# Substitutions in a nanobody against a PTS EIIB domain

An arginine projects from a β-strand of the target, among aromatic, aliphatic and charged neighbours. It belongs to the PTS EIIB type-1 domain-containing protein of Glaesserella parasuis, and the binder facing it is a nanobody (VHH).

Target sequence: MFKFIKNLFNSEKETVELSLSVDEIAPKIIAALGGAENIEFLDFCLTRLRVQLKSKDKIDRKGLKALGAAEVVQIVENNVHVIFGTKSESYANAINAILKK

Starting nanobody: EVQLVESGGGLVQPGGSLRLSCAASGRTISTLDMAWYRQAPGKGRELVAGIYPRGRTIYADSVKGRFTISRDNAKNTLYLQMNSLRPEDTAVYYCAATEEGYIPIYSDPEEYYQYWGQGTLVTVSS

Computed backbone of the complex, before any changes:
């Protein structure tokens, strides 16, 4: 379970824990897309992530739906859209921050 | 409401080139996901190339290196430059577009595209 990095200000586990945060979900989405090395490109629109993968066969479609995706749609070849609705921007930003490390 | 009108189809010999145009009206194309689809006789429609609002392009493997999708926002027009044409490229070519906020009722890939043109025929034959 991912914890708040912001707890650095307090150095203790805070008394108020949020529900599953963007920072906790983003690594799980990466894993369900086949891991960081499988993701060649990812951006977003208002309704979806737009993802280019090395191999679409590594997608865990059920895992993505369990994380809140309404659908996973293959557009062409290894290019897929993952329908996360209005969360798509925050998820894309968090995922891309992780991938650039 | 967006209207799409394709043009530029025709008969061409193998190895030749054509440029398809898709004139859009009703909305600027800079905010749309746009694509070219094609449908060969007796086959389903397949995506050929797509372009996202921020400029990223995607291609079917069968056309990579030969076809280039592009757009001219000032003319509100989408293009498909088709080079090194083969008989297998013979099809009706359709322009398709969708608004960024559109959420389809069904999960079929084609339902992500709200707007479709009438198609333009490309025949590659000697």
């Amino acid at each position: 379970m991912f914890k708040f990095i912001k707890n650095l200000f307090n150095s203790e586990k805070e008394t108020v824990e949020l529900s599953l945060s963007v920072d906790e979900i983003a690594p799980k989405i990466i894993a369900a897309l086949g891991g960081a090395e499988n993701i060649e490109f990812l951006d977003f629109c208002l309704t979806r992530l737009r993802v280019q993968l090395k191999s679409k066969d590594k997608i865990d479609r059920k895992g993505l739906k369990a994380l809140g995706a309404a659908e996973v749609v293959q557009i062409v070849e290894n290019n897929v859209h993952v329908i996360f609705g209005t969360k798509s921007e925050s998820y894309a930003n968090a995922i891309n921050a992780i991938l650039k490390k | 409401e967006v209207q799409l009108v394709e043009s530029g189809g025709g008969l061409v010999q193998p190895g030749g080139s054509l440029r398809l145009s898709c004139a859009a009206s009703g909305r600027t194309i800079s905010t749309l996901d746009m694509a070219w689809y094609r449908q060969a006789p007796g086959k389903g429609r397949e995506l050929v190339a797509g372009i996202y609002p921020r400029g990223r392009t995607i291609y079917a493997d069968s056309v990579k290196g030969r076809f280039t999708i592009s757009r001219d926002n000032a003319k509100n027009t989408l293009y498909l430059q088709m080079n090194s044409l083969r008989p297998e490229d013979t099809a009706v070519y359709y322009c398709a577009a969708t608004e960024e906020g559109y959420i389809p009722i069904y999960s079929d890939p084609e339902e992500y595209y709200q707007y479709w043109g009438q198609g333009t025929l490309v025949t590659v034959s000697s």

Numbering runs sequentially along each chain, without an antibody scheme. At the start, that arginine, target R50, forms a salt bridge with binder D33 in CDR1 and lies against binder Y52 in CDR2. CDR3 reaches target C45, L46, T47, E71 and V73.

All structures here are computed, and every effect comes from comparing modelled interfaces rather than from measurement. Substitutions are always in the binder, and each variant is compared with the parent sequence, the best design up to that point.

## E100Y+G101D+P104A

What happens when CDR3 takes E100Y+G101D+P104A?

Prediction: The variant is a much better predicted binder and becomes the parent sequence. The nanobody shifts, and its Y100 keeps the glutamate's contacts with target C45 and L46, adding target F44 and a backbone hydrogen bond to L46. Binder D101, like the glycine, only grazes the target. Binder A104 bonds through its backbone to target R48, where proline had no steady contact, and binder Y112 gains a hydrogen bond to target R50. No single substitution can be credited.

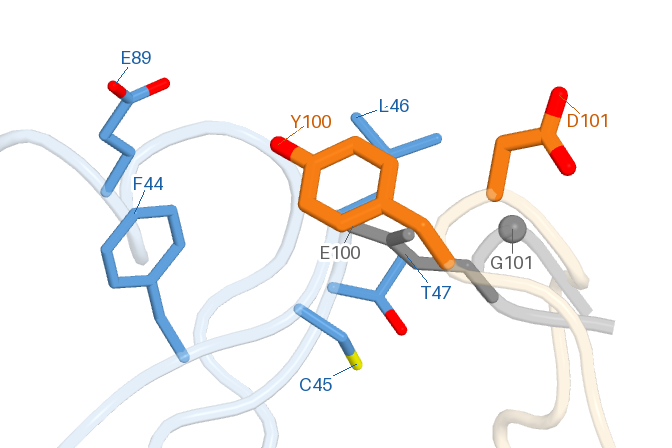
E100Y and G101D near target F44, C45, L46 and T47, with old side chains gray, new ones orange and target residues blue. Dashes in these pictures mark polar contacts in a single prediction; some don't hold up in repeat predictions, and the text doesn't count them.

## I103P

How does I103P, in the middle of CDR3, affect the design?

Prediction: Predicted affinity decreases. Isoleucine rests against target T47, whereas proline hardly reaches it, and binder Y52 loses contact with target F41. The compact ring probably covers this target loop less well.

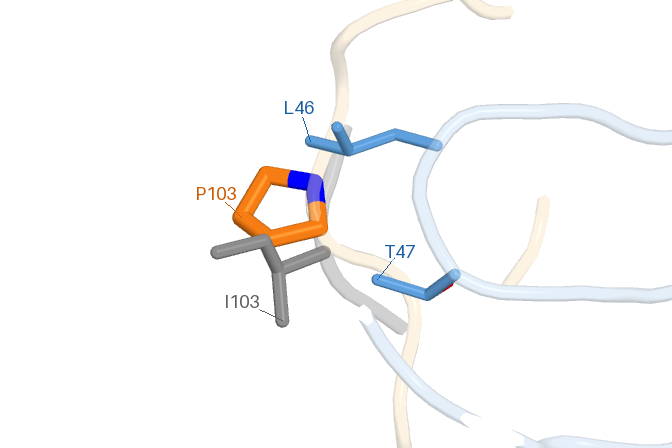
I103P beside target L46 and T47.

## Y52Q+R56L+I103K

What follows from Y52Q+R56L+I103K, spanning CDR2 and CDR3?

Prediction: This is expected to be a much weaker binder. No reliable pose emerges, so only the parent's contacts can be read. There, binder Y52 lies against target F41 and R50 and hydrogen-bonds to target H81, binder R56 meets target F41 and Q52, and binder I103 touches target T47. Replacing all three may remove too much support.

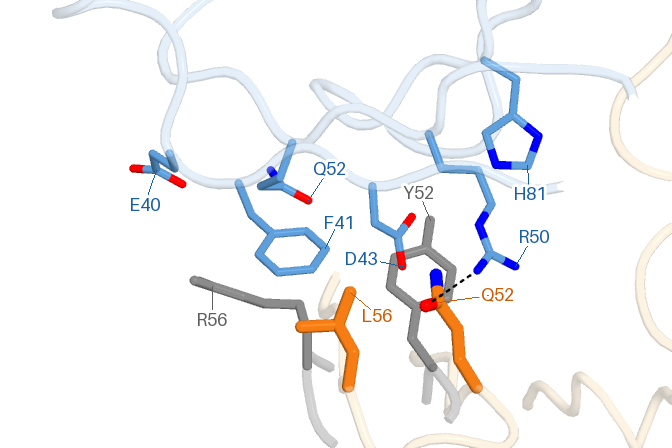
Y52Q and R56L with target F41, R50, Q52 and H81.

## P109A

Does P109A, further along CDR3, make a difference?

Prediction: It gives a poorer predicted binder. Proline covers target V73 and I75, but alanine reaches only I75, and binder Y112 loses its hydrogen bond to target R50. The ring may both fit this hydrophobic patch and steady the loop.

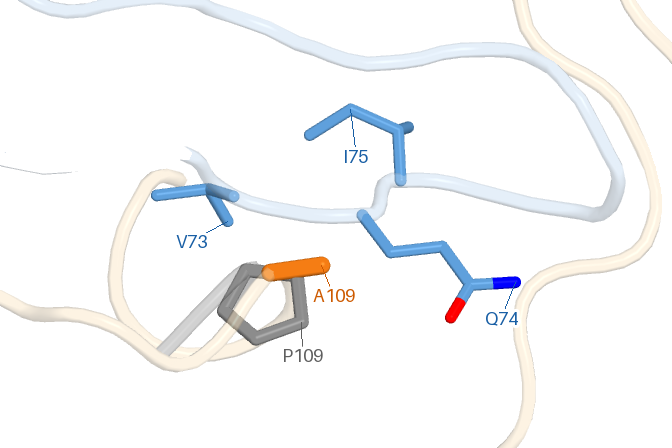
P109A beside target V73, Q74 and I75.

## Y112H

What does Y112H do by exchanging one aromatic ring for another in CDR3?

Prediction: Predicted affinity decreases. Histidine still lies against target R48 and H81 but lacks tyrosine's hydrogen bond to target R50, probably because it is shorter. New CDR3 contacts with target R48, A70 and V73 apparently do not compensate.

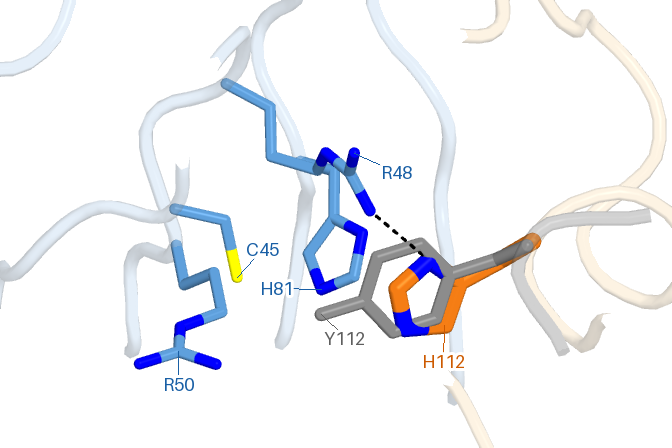
Y112H among target R48, R50 and H81.

## I58N+Y112Q

How do the two amide side chains of I58N+Y112Q fare?

Prediction: The variant is expected to be a weaker binder. In CDR2, asparagine keeps isoleucine's contact with target V76 but not target N79. Glutamine only brushes target R48 and H81, where tyrosine fits closely, and makes no bond to target R50. Either loss of packing could contribute.

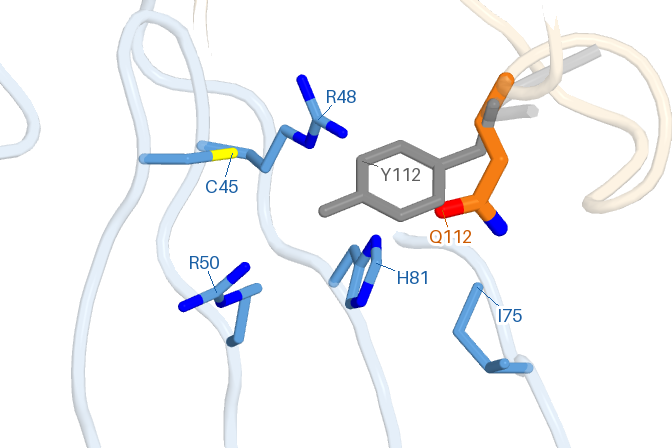
Y112Q with target R48, R50, I75 and H81.

## Y52W+A104Y+S107G

What is the effect of Y52W+A104Y+S107G?

Prediction: Predicted affinity decreases sharply, and the nanobody cannot be placed with confidence. In the parent, binder Y52 bonds to target H81, binder A104 bonds to target R48, and binder S107 touches target E71. Tryptophan lacks the hydroxyl, the new tyrosine adds bulk and glycine adds flexibility, any of which might disturb the fit.

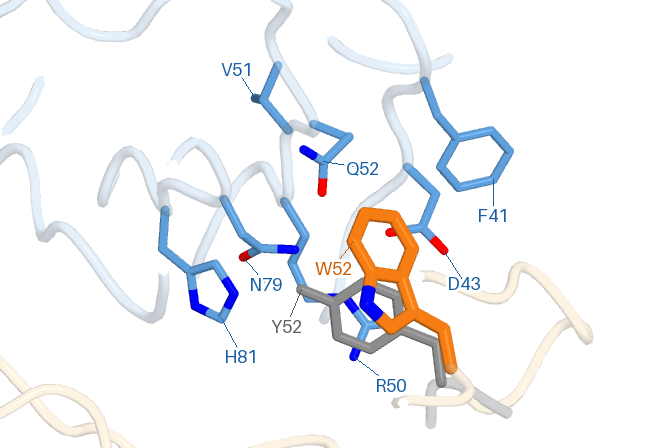
Y52W near target F41, R50, N79 and H81.

## Y52Q+P53Y+A104Q

How does the design respond to Y52Q+P53Y+A104Q?

Prediction: It becomes a far poorer predicted binder, with no dependable pose. The binder gives up the ring that lies on target F41 and R50, while larger residues replace its P53, which skims R50, and its A104, beside target R48. Position 52 is a plausible cause, though it is not changed alone.

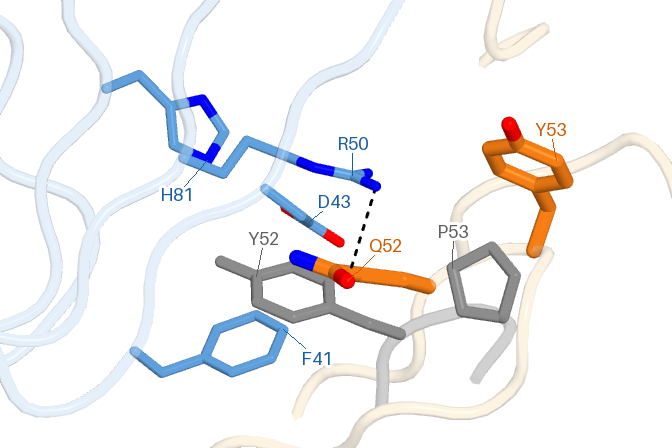
Y52Q and P53Y with target F41, D43, R50 and H81.

## Y100E

What happens when Y100E restores the starting glutamate?

Prediction: Predicted affinity increases, and this variant becomes the parent sequence, retaining G101D+P104A. Glutamate gives up tyrosine's packing against target F44, C45 and L46, but keeps the backbone bond to L46 and forms a salt bridge with target R50. CDR3 also gains backbone bonds to target T47 and R48. Charge pairing seems to suit this spot better than aromatic bulk, suggesting that the earlier gain came from one or both retained substitutions.

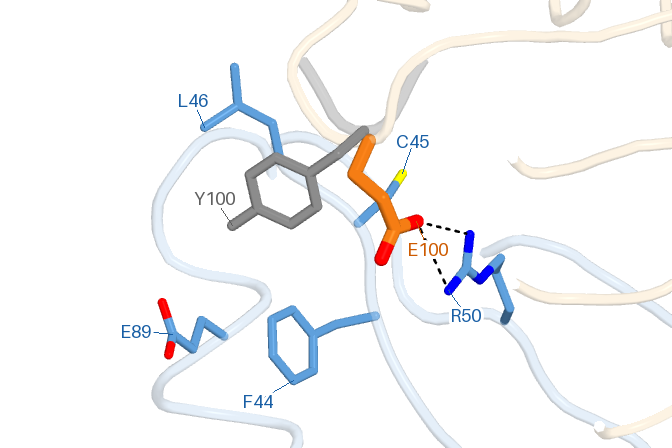
Y100E beside target F44, C45, L46 and R50.

## I103P+A104P

What do the adjacent prolines of I103P+A104P do?

Prediction: They make a poorer predicted binder. Binder P103 keeps contact with target T47 and adds target C45. Binder P104 keeps the backbone bond to target R48 but loses that to T47, consistent with proline lacking an amide hydrogen. The bond from binder Y112 to target R50 also disappears.

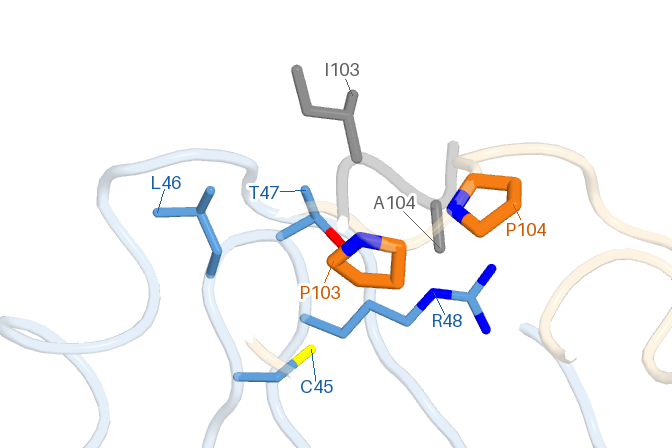
I103P and A104P alongside target C45, L46, T47 and R48.

## P53N+R54G+Y112H

Where does P53N+R54G+Y112H leave the design?

Prediction: A weaker binder is expected. The pose moves, and asparagine hydrogen-bonds to target R50, which proline only skims. However, glycine removes the salt bridge from binder R54 to target D43, and R50 loses its bonds to binder positions 100 and 112. Fresh salt bridges elsewhere seem insufficient to offset this.

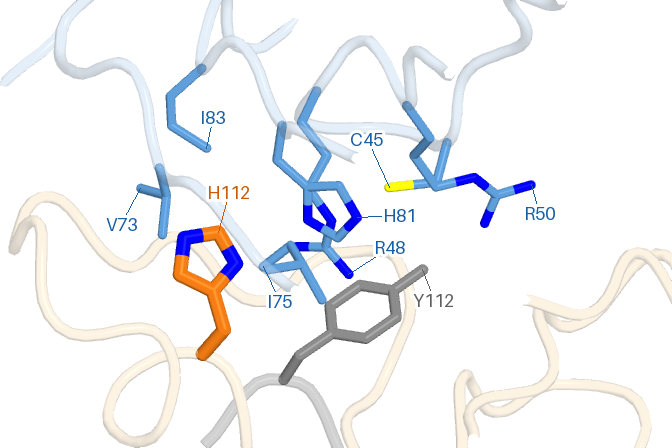
Y112H near target R48, R50, V73 and H81.

## E99D+I103P

What comes of E99D+I103P, both in CDR3?

Prediction: Predicted affinity is about unchanged, and the parent sequence stays. Neither acid at binder position 99 has a steady target contact. Proline trades isoleucine's contact with target T47 for one with target L46, which may explain why it is tolerated here, unlike in the earlier parent.

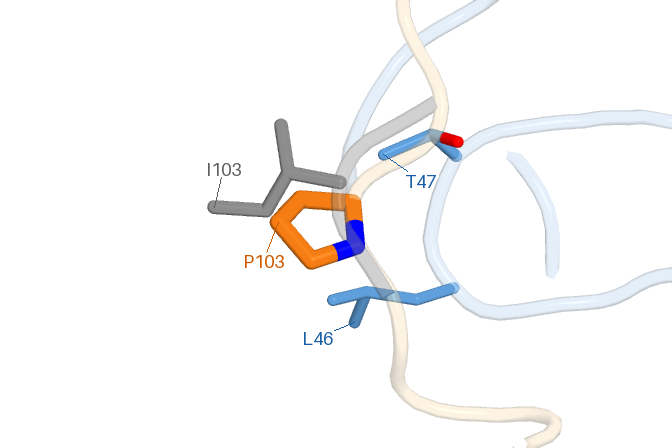
I103P next to target L46 and T47.

## Y112G

How does the nanobody fare with Y112G?

Prediction: It is a poorer predicted binder. Glycine has no side chain to lie against target R48 and H81 or bond to target R50. Binder A104 and Y106 also lose their backbone bonds to the target, so the tyrosine may help position the rest of CDR3.

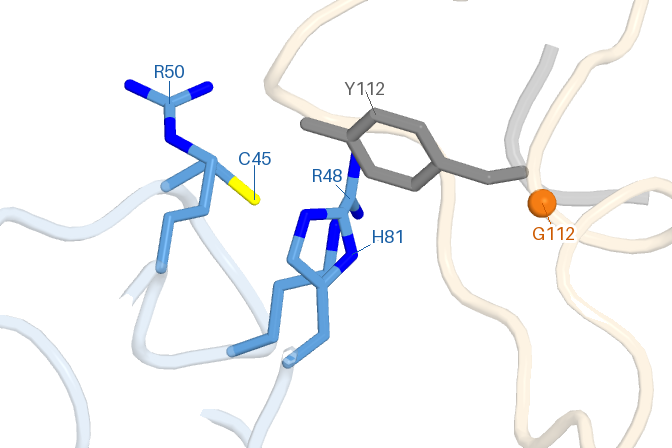
Y112G with target C45, R48, R50 and H81.

## D33Q+Y52D

What if D33Q+Y52D moves a negative charge from CDR1 to CDR2?

Prediction: Predicted affinity decreases greatly, and the pose is too uncertain to interpret. The pair removes the parent's salt bridge from binder D33 to target R50, along with the tyrosine that meets target F41, R50 and H81. A short aspartate is unlikely to replace that ring's broad surface.

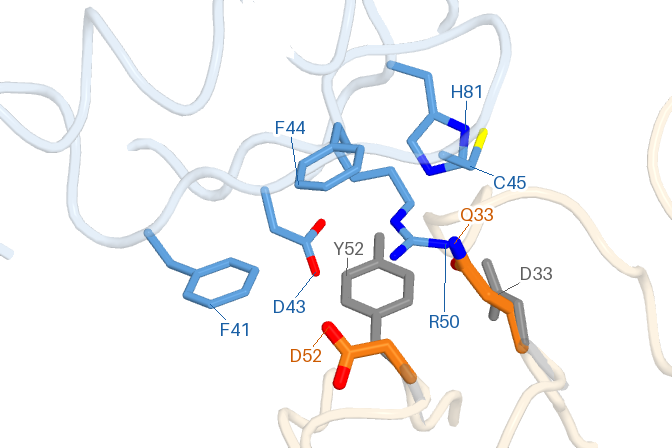
Y52D and D33Q, laid onto the parent's pose, near target F41, D43, R50 and H81.

## R56G

What does R56G alone do in CDR2?

Prediction: The result is expected to be a much weaker binder. Arginine lies along target F41 and hydrogen-bonds to target Q52, while glycine scarcely meets F41 and loses the bond. A long side chain with a polar tip appears well suited to serving both neighbours.

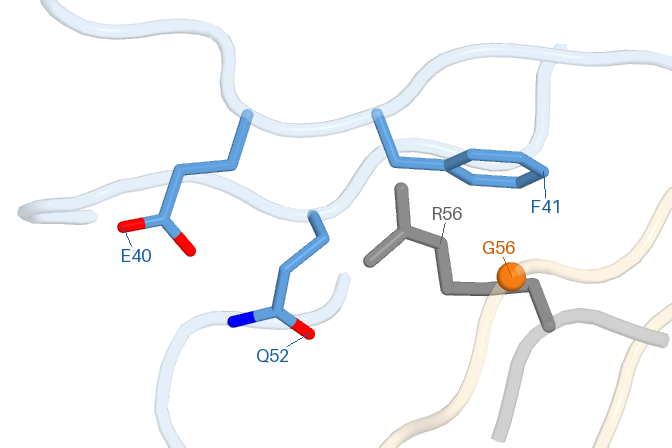
R56G beside target E40, F41 and Q52.

## T98L+A104P+Y112L

How does T98L+A104P+Y112L play out in CDR3?

Prediction: The variant is a far poorer predicted binder. In a shifted pose, binder L98 only grazes target R48, adding little over threonine, and binder P104 touches target I83 in place of alanine's backbone bonds to target T47 and R48. Binder L112 keeps none of tyrosine's contacts, and binder E100 parts from target R50. Nonpolar contact seems a poor exchange for this polar network.

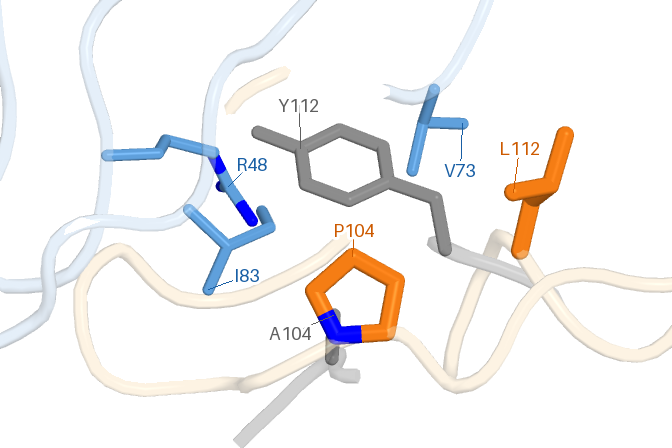
Y112L and A104P near target R48, V73 and I83, with the old binder laid onto the new pose.

## D33Q+P53D+P109R

What results from redistributing charge with D33Q+P53D+P109R?

Prediction: Predicted affinity decreases. Target R50 gains a salt bridge with binder D53, but its bridge to binder position 33 becomes a hydrogen bond and the one to binder E100 vanishes. Binder R109 lies on target Q74 and I75, whereas proline covers target V73. The new acid may not make up for the displaced pairings.

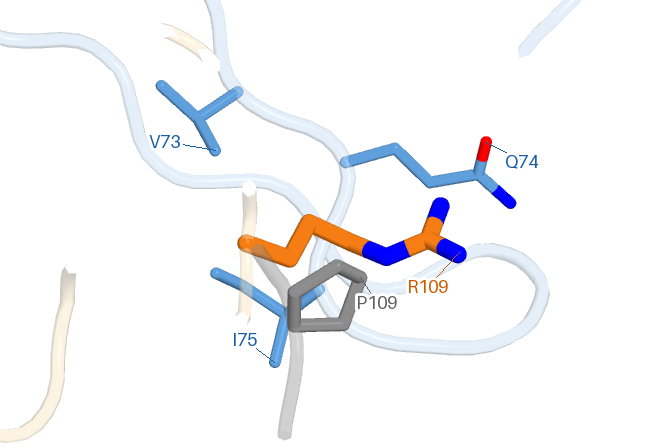
P109R alongside target V73, Q74 and I75.

## E99D+I105G

What happens when E99D+I105G shortens two CDR3 residues?

Prediction: The variant is expected to be a stronger binder and becomes the parent sequence. Binder position 99 still has no steady contact. Isoleucine only brushes target R48 and I83, whereas glycine bonds to R48 through its backbone. Binder A104 and Y106 lose their backbone bonds, but CDR3 gains packing against target C45, L46 and A70. Glycine may let the loop settle closer, although its effect is not isolated.

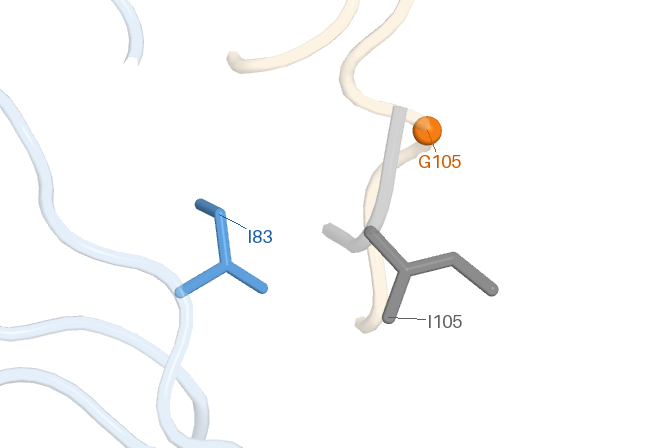
I105G near target I83.

## A104W+Y106Q

What if A104W+Y106Q relocates an aromatic side chain within CDR3?

Prediction: Predicted affinity decreases steeply. Tryptophan, like alanine, makes only glancing contact with target R48. Tyrosine spreads across target A70, E71 and I83, while glutamine retains just I83. The added bulk apparently does nothing to replace the lost coverage.

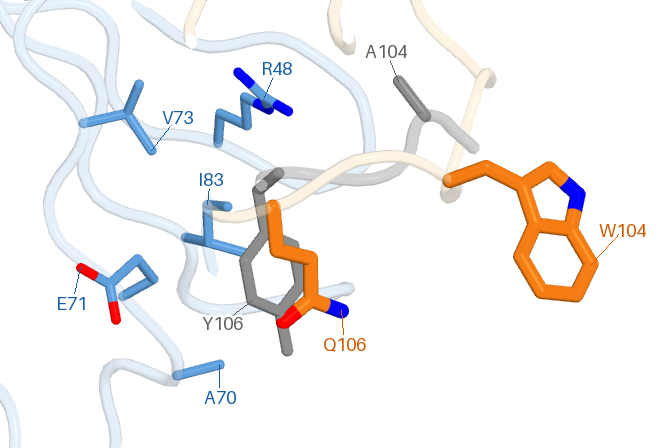
Y106Q and A104W with target R48, A70, E71 and I83.

## The resulting design

The best design overall carries E99D+G101D+P104A+I105G and is a much better predicted binder than the starting nanobody.

Final sequence: EVQLVESGGGLVQPGGSLRLSCAASGRTISTLDMAWYRQAPGKGRELVAGIYPRGRTIYADSVKGRFTISRDNAKNTLYLQMNSLRPEDTAVYYCAATDEDYIAGYSDPEEYYQYWGQGTLVTVSS

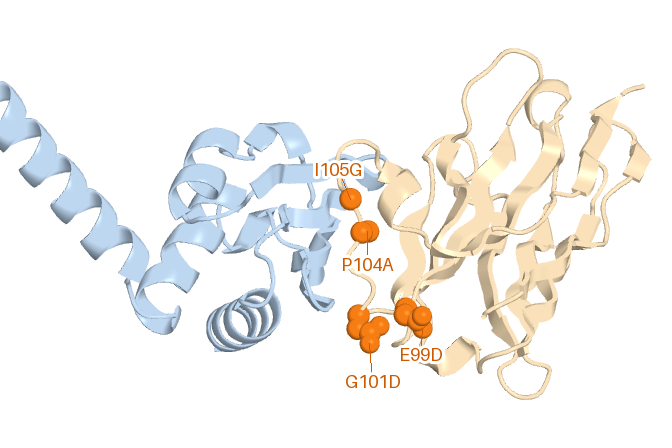
The whole final complex, with the target pale blue, the binder pale orange and side chains that differ from the start as orange spheres.

## What does this target want from a binder?

The predictions favor surrounding target R50 with acids at binder positions 33 and 100 and tyrosines at 52 and 112. Single substitutions support glutamate over tyrosine at 100, and tyrosine over histidine or glycine at 112. The evidence for 33 and 52 comes only from combined changes.

Around this centre, they favor a long, polar-tipped binder R56 against target F41 and Q52, and a nonpolar binder P109 on target V73. Less directly, they support binder R54 paired with target D43, an aliphatic binder I58 on target V76, and an aromatic binder Y106 across target A70, E71 and I83. Along target L46 to R48, the favored CDR3 has aspartate at 101, isoleucine at 103 and small residues at 104 and 105, which may let its backbone approach and hydrogen-bond.

The predictions argue against trimming binder R56, P109 or Y112. They also disfavor every tested combination that replaces binder Y52 or puts proline or a bulky side chain in place of binder A104.